Engineer: The target is the arsenate-mycothiol transferase ArsC1, with this sequence: MTDSTKPAVLFVCVHNAGRSQMAAGYLRALAGDRIDVFSAGSEPGNAVNPAAVAVMAEEGIDLSSATPQILTTDAVRQADVVITMGCGDACPIFPGKRYEDWQLTDPAGQPVEVVRGVRDDIKGRVQELIARLS

The starting binder is a 121-residue nanobody: QVQLVETGGGLVQPGGSLRLSCTASGYDISKYTNNWVRQAPGKGLEWLSGIFSIFEEEYYVDSVKGRFTISRDNAKNTLYLQMNSLQPDDTAVYFCARLELGEGGYIKEYWGQGTQVTVSS

Folding the sequences together gives this model.
Amino acid sequence: MTDSTKPAVLFVCVHNAGRSQMAAGYLRALAGDRIDVFSAGSEPGNAVNPAAVAVMAEEGIDLSSATPQILTTDAVRQADVVITMGCGDACPIFPGKRYEDWQLTDPAGQPVEVVRGVRDDIKGRVQELIARLS
Amino acid sequence: QVQLVETGGGLVQPGGSLRLSCTASGYDISKYTNNWVRQAPGKGLEWLSGIFSIFEEEYYVDSVKGRFTISRDNAKNTLYLQMNSLQPDDTAVYFCARLELGEGGYIKEYWGQGTQVTVSS
């Protein structure tokens, strides 16, 4: 599963349908096989947000086959970095584990221009994350 | 605001048992990760066990697995550590600690004053 020399990153939001899916999509696309990428939600939805699928498709990243996943303590345990995106106090905290919190607008129910803004913010943050992990 | 008060420490012979309690105020223990931590004389902090917020799941370090059991009573807002088969190297001050994810991923820690456990023949 995870390589001992290869960083593992977990993105977490509430539904695993917007923010965490877009972040995971970008990290997979930009880092390739250098990073193990996971995402989860504290209360996962049924499907990825169609607006997120659409704006990510504009970037050449296909989220249409992604499925929201429930957050587990095992997923957090195996990650080297856990990045939270509005999941509140639901994320389990292991002492000594690295966490980041990205304060991002919830794209659910927003106009497409807002969703693109969230997407662009995420892209920049993912690029910076890759630099910190290299 | 947030206060954690440990009780139940004391002197016990090797092989004995103790139950530590940590009564929390100013927050609901069911909504945060809560831990037991110890500091042996002249040593650093050892994070022994914790219960994750809403998951009803626990962790233990290898040195206490099978001997120590963490639990909580949400109605009493109290965390417990049942310690069995105690040995002299379990001698330490035992603290309960709450962990909170803060801005930018900073982990904020809230600590009790500690309770002394001494295991000696």

Where does it sit?

Analyst: On a target loop running from D89 to P95, flanked by L71, T73 and Y99. The binder's CDR2 covers target T73 and P92, while CDR3 meets target I93 and Y99. Numbering is sequential along each chain, with no antibody scheme. All structures and binding outcomes here are computed predictions, not measurements.

Engineer: The first mutant is F52R, L99G and G102I. Binder F52 rests against target T73, P92, I93 and F94, binder L99 against I93 and P95, and G102 grazes target D101. Is predicted binding gained or reduced?

Analyst: Reduced, sharply, and no reliable pose emerges. Putting a charge on a largely nonpolar patch while removing a leucine probably undermines the packing.

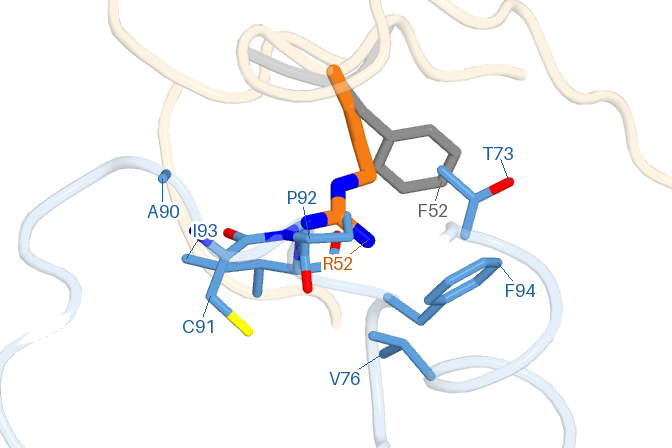
F52R laid onto the earlier pose near target T73 and P92 to F94, with the old side chain gray, the new one orange and target residues blue. These views use one predicted model apiece and draw its polar contacts as dashes; only those that persist from model to model count as bonds in the text.

Engineer: Take N35I, F52I and F55V. Binder N35 brushes target P95, F52 covers the loop, and F55 lies against target L71, T73 and P92. I need a binder at least as good as the start. Does this clear that bar?

Analyst: No, it is predicted to fall far short, with its placement uncertain. Smaller branched side chains may not cover the surface that two rings do.

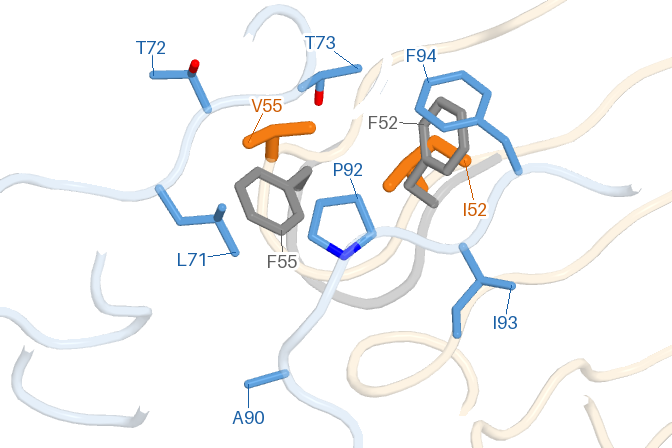
F52I and F55V beside target L71, T73, P92 and F94.

Engineer: What's the predicted outcome of F52Y, S53N and G104Y? Next to F52 and its loop contacts, binder S53 hydrogen-bonds to the target D89 backbone, while G104 skims target Y99, E100 and D101.

Analyst: A reduction, without a dependable pose. All three side chains grow, so crowding is plausible, but no single mutation can be blamed.

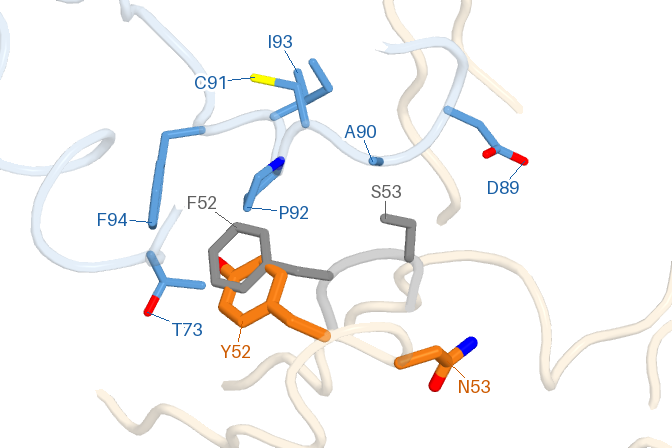
F52Y and S53N near target T73, D89 and P92.

Engineer: Binder Y59 leans on target P95, and G104 lightly meets the target's Y99 strand. Is it correct that Y59V with G104L outperforms the start?

Analyst: Incorrect; it underperforms in the prediction and has no settled pose. Valine may not reach the proline, and leucine may not fit where glycine does.

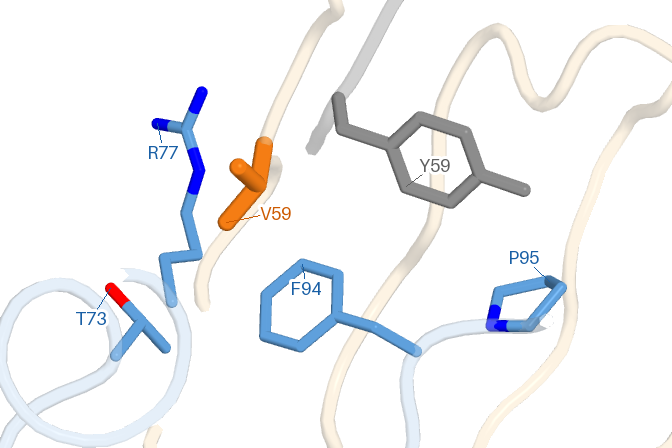
Y59V near target F94 and P95.

Engineer: Y32F, Y59A and G104F alter those same two contacts, plus binder Y32, which grazes target D89. Is modelled binding gained or reduced?

Analyst: Reduced, with no trustworthy structure. Like the previous mutant, it loses the ring at 59 and adds bulk at 104, so either could be responsible.

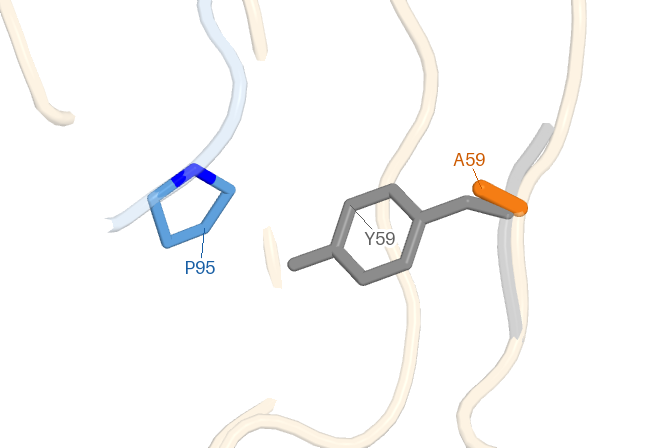
Y59A laid onto the earlier pose beside target P95.

Engineer: Consider F52V, L101I and I107F. Binder F52 covers the loop, L101 contacts target T84 and Y99, and I107 contacts target I93 and Y99. Does this at least match the start?

Analyst: No, predicted binding falls far short, and the pose is unresolved. All three positions stay hydrophobic, which suggests that shape matters as well as greasiness.

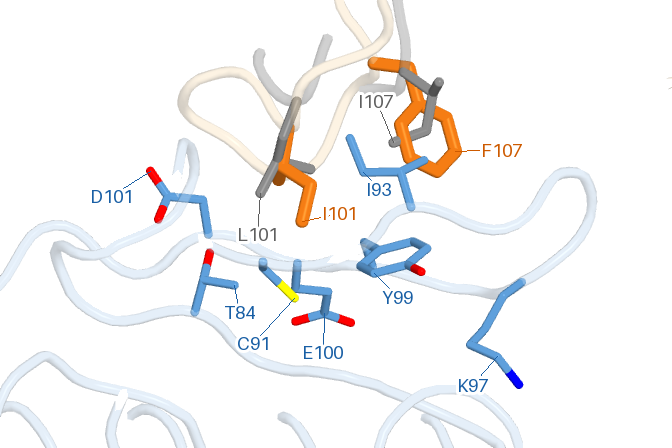
L101I and I107F near target T84, I93 and Y99.

Engineer: What's the outcome of I54Y, E57D and E100Q? Binder I54 just reaches target A90, E57 presses against and hydrogen-bonds to target T73, and binder E100 brushes target I93.

Analyst: A predicted improvement, so all three carry forward into the current lead. Y54 now packs against target A90, D57 keeps both interactions with T73, and Q100 lightly touches target D89 and I93. The ring may add useful surface, and glutamine removes a negative charge near an acidic target residue, though their contributions aren't separated.

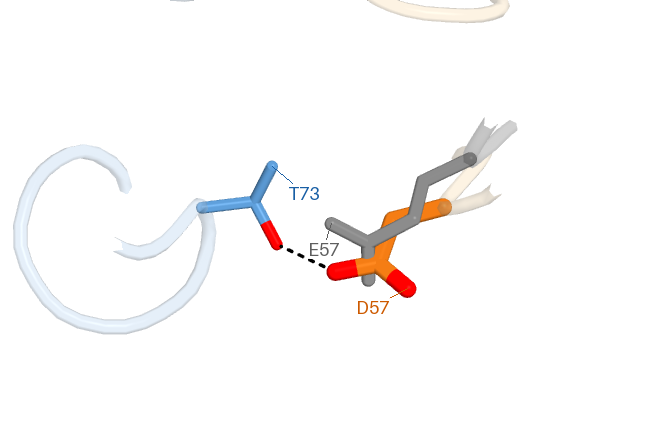
E57D beside target T73.

Engineer: Binder T33 sits against target I93 and hydrogen-bonds to its backbone. K31 grazes target D89, and G102 grazes target D101. Is it correct that K31N, T33F and G102N together outperform the current lead?

Analyst: Incorrect; the mutant is predicted to underperform badly, with no clear placement. Phenylalanine cannot make that side-chain hydrogen bond and may be too large for the spot.

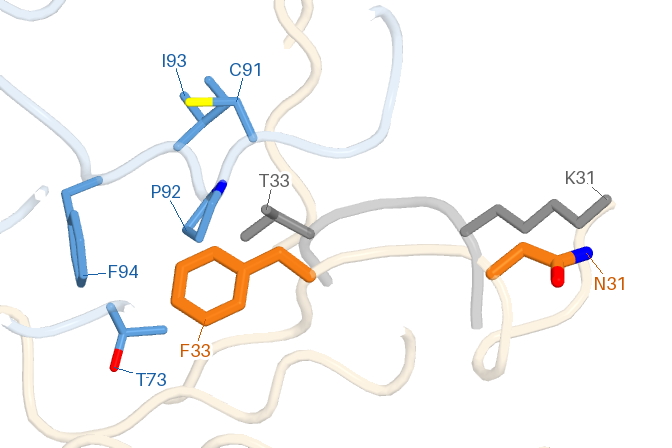
T33F and K31N with target C91 to F94.

Engineer: T33M, S53F and Y59E replace the binder residues bonding to the target I93 and D89 backbones, plus the tyrosine now lying against target F94 and P95. Is expected binding gained or reduced?

Analyst: Greatly reduced, and no convincing pose appears. Losing two hydrogen-bonding hydroxyls while placing a charge beside nonpolar residues is a likely cause.

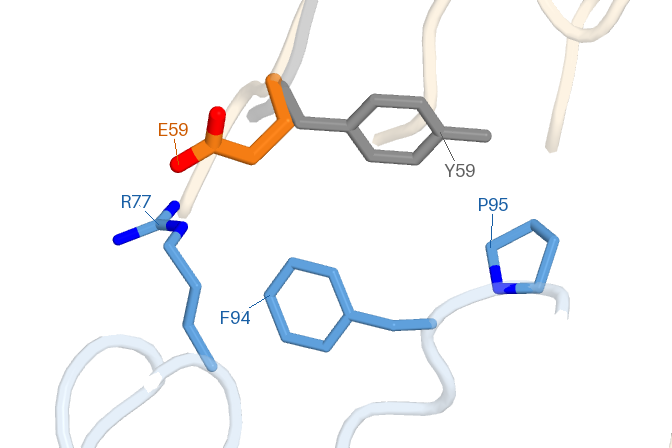
Y59E laid onto the earlier pose near target R77, F94 and P95.

Engineer: What about T33V with F52L? Binder T33 bonds to target I93, and F52 now contacts target T73, P92 and F94. Does this meet the current lead's standard?

Analyst: No, it falls far short in the prediction and cannot be placed reliably. Both look conservative, yet valine lacks threonine's hydroxyl and leucine lacks a flat ring. Either loss could matter.

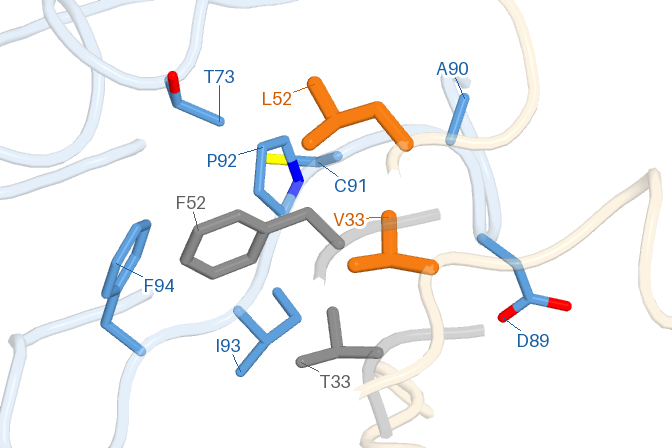
F52L and T33V near target T73 and P92 to F94.

Engineer: What's the outcome of T33D, F55Y and E109V? Binder T33 holds the target I93 backbone, F55 covers target L71, T73 and P92, and binder E109 has no lasting contact.

Analyst: An improvement in computed binding, and all three join the current lead. D33 keeps the packing and hydrogen bond at target I93. Y55 keeps the ring's contacts and adds a hydrogen bond to the target A90 backbone, while binder L101 gains contact with target C91. The new bond is an attractive explanation, although this mutant doesn't isolate it.

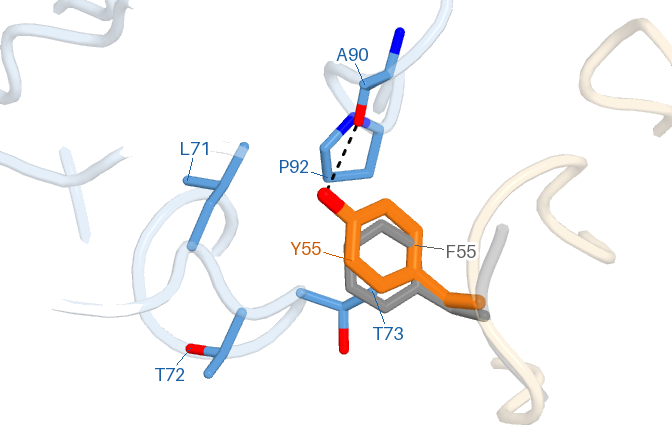
F55Y among target L71, T73, A90 and P92.

Engineer: Next come D33V, Y54G and Y55S. Binder D33 and Y55 make those backbone bonds, and Y54 rests on target D89 and A90. Is it correct that this outperforms the current lead?

Analyst: Incorrect; it is predicted to do far worse, with no reliable pose. Removing two rings and the polar group at 33 probably strips away much of the hold on the loop.

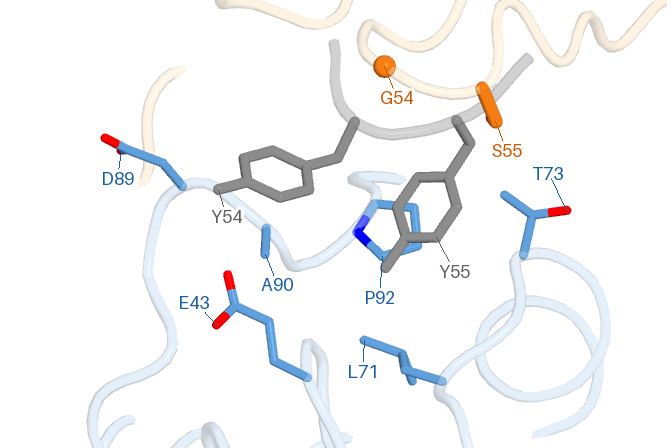
Y55S and Y54G laid onto the earlier pose near target L71, D89, A90 and P92.

Engineer: Binder Y54 meets target D89 and A90, Y59 meets target F94, and L101 meets target C91, I93 and Y99. Is predicted binding gained or reduced with Y54F, Y59N and L101I?

Analyst: Reduced, by a wide margin. Each new residue touches the same partners as before, so the contacts don't explain the loss.

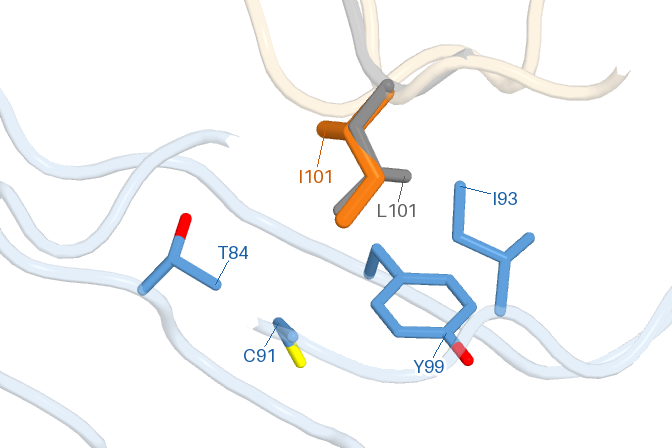
L101I near target C91, I93 and Y99.

Engineer: D33T, Y55F and Q100E restore three starting residues. Binder D33 bonds to target I93, Y55 bonds to target A90, and Q100 grazes target I93. Is this at least as good as the current lead?

Analyst: No, its modelled binding falls short. T33 keeps its bond, and binder S53 gains one to the target D89 backbone. However, F55 packs without bonding to A90, and binder E100 brings a like charge close to target D89. That lost bond and the repulsion may outweigh the gain.

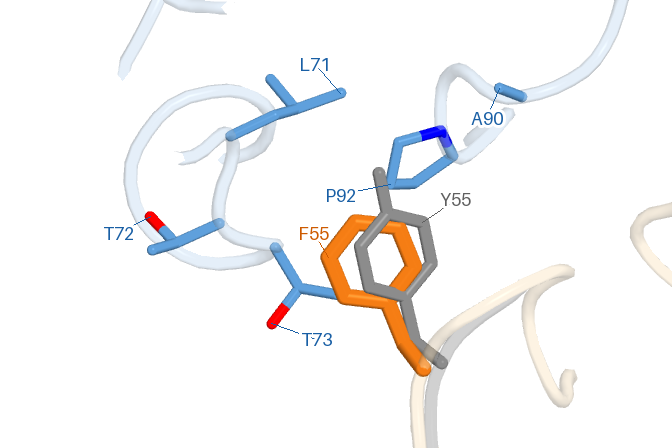
Y55F beside target L71 to T73, A90 and P92.

Engineer: What's the outcome of E103K with K108E? Neither binder residue touches the target consistently.

Analyst: No meaningful predicted shift, so the current lead stays. The replacements make no steady contact either, which probably explains why the charge reversals are tolerated.

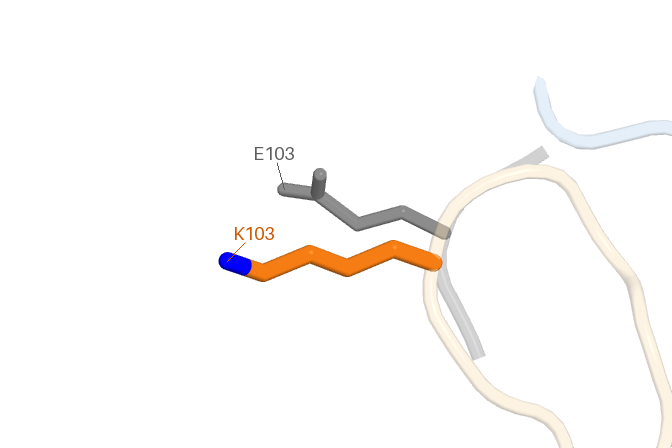
E103K, with no target residue close enough to draw.

Engineer: Binder D33 bonds to target I93, while Y55 covers target L71, T73 and P92 and bonds to A90. Is it correct that D33T with Y55I outperforms the current lead?

Analyst: Incorrect; predicted binding is far weaker. T33 preserves the I93 interactions, but I55 touches only target T72 and P92. Binder Y32 picks up target D89, while L101 loses target C91. Since the mutant with T33 and F55 suffers less, the missing ring is the likelier cause.

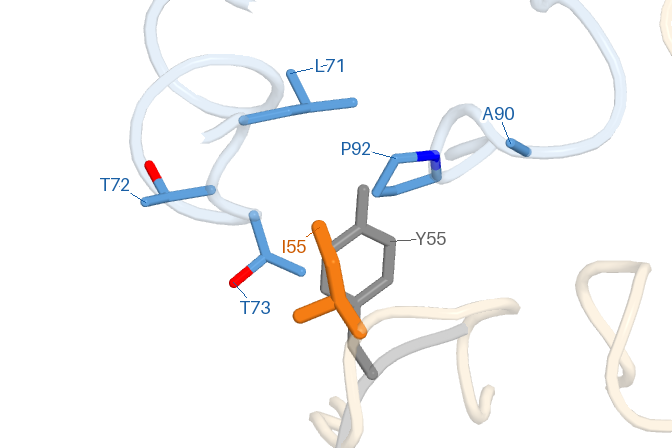
Y55I near target L71 to T73, A90 and P92.

Engineer: Take D33Y, L101Y and G105I. Binder D33 holds target I93, L101 nestles against target C91, I93 and Y99, and G105 skims target Y99 to D101. Is computed binding gained or reduced?

Analyst: Heavily reduced, and the pose is uncertain. Three larger side chains may simply overfill a close-fitting interface.

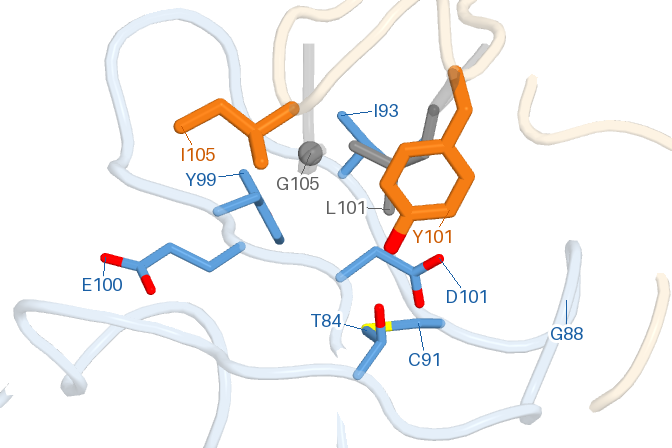
L101Y and G105I near target C91, I93, Y99 and D101.

Engineer: Binder N34 and Y106 have no persistent target contact. Does N34M with Y106E clear the bar set by the current lead?

Analyst: Yes, and it is predicted to surpass it, so both are kept. Neither new residue contacts the target steadily, so direct contacts don't explain the gain. An effect on the binder's loop shapes is possible.

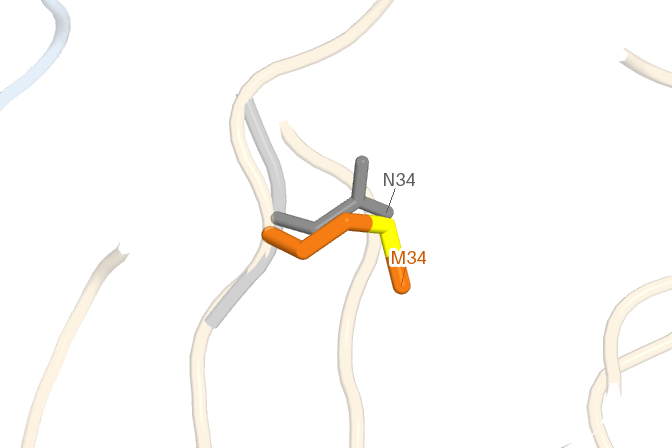
N34M, with no target residue near enough to show.

Engineer: Which design is best overall?

Analyst: That one, with predicted binding far better than the start's and a confidently modelled interface. It carries T33D, N34M, I54Y, F55Y, E57D, E100Q, Y106E and E109V: QVQLVETGGGLVQPGGSLRLSCTASGYDISKYDMNWVRQAPGKGLEWLSGIFSYYEDEYYVDSVKGRFTISRDNAKNTLYLQMNSLQPDDTAVYFCARLQLGEGGEIKVYWGQGTQVTVSS

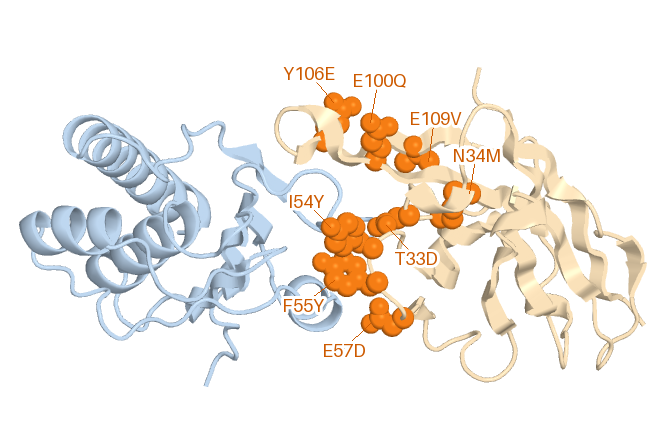
The final complex, with the target pale blue, the binder pale orange and side chains that differ from the start as orange spheres.

Engineer: What does this target want from a binder?

Analyst: The predictions favor aromatic rings around its loop. Binder F52 covers target T73, P92 and F94, Y54 meets target A90, and Y59 meets target F94 and P95. Tyrosine suits position 55 because it packs against target L71, T73 and P92 while bonding to the A90 backbone. Binder W47, L99, L101 and I107 complete the nonpolar cover over target C91, I93, P95 and Y99.

They also favor small hydrogen-bonding residues: aspartate or threonine at binder 33 for the target I93 backbone, and aspartate at 57 for target T73. Binder G104 bonds backbone to backbone with target D101 in the final model, and neutral glutamine appears to suit binder 100, near target D89.

They disfavor mutants that replace F52, remove the rings at 55 or 59, swap L101, put valine or bulky residues at 33, or enlarge the glycines at 104 and 105. Because every mutant combines mutations, these preferences for individual positions remain inferences.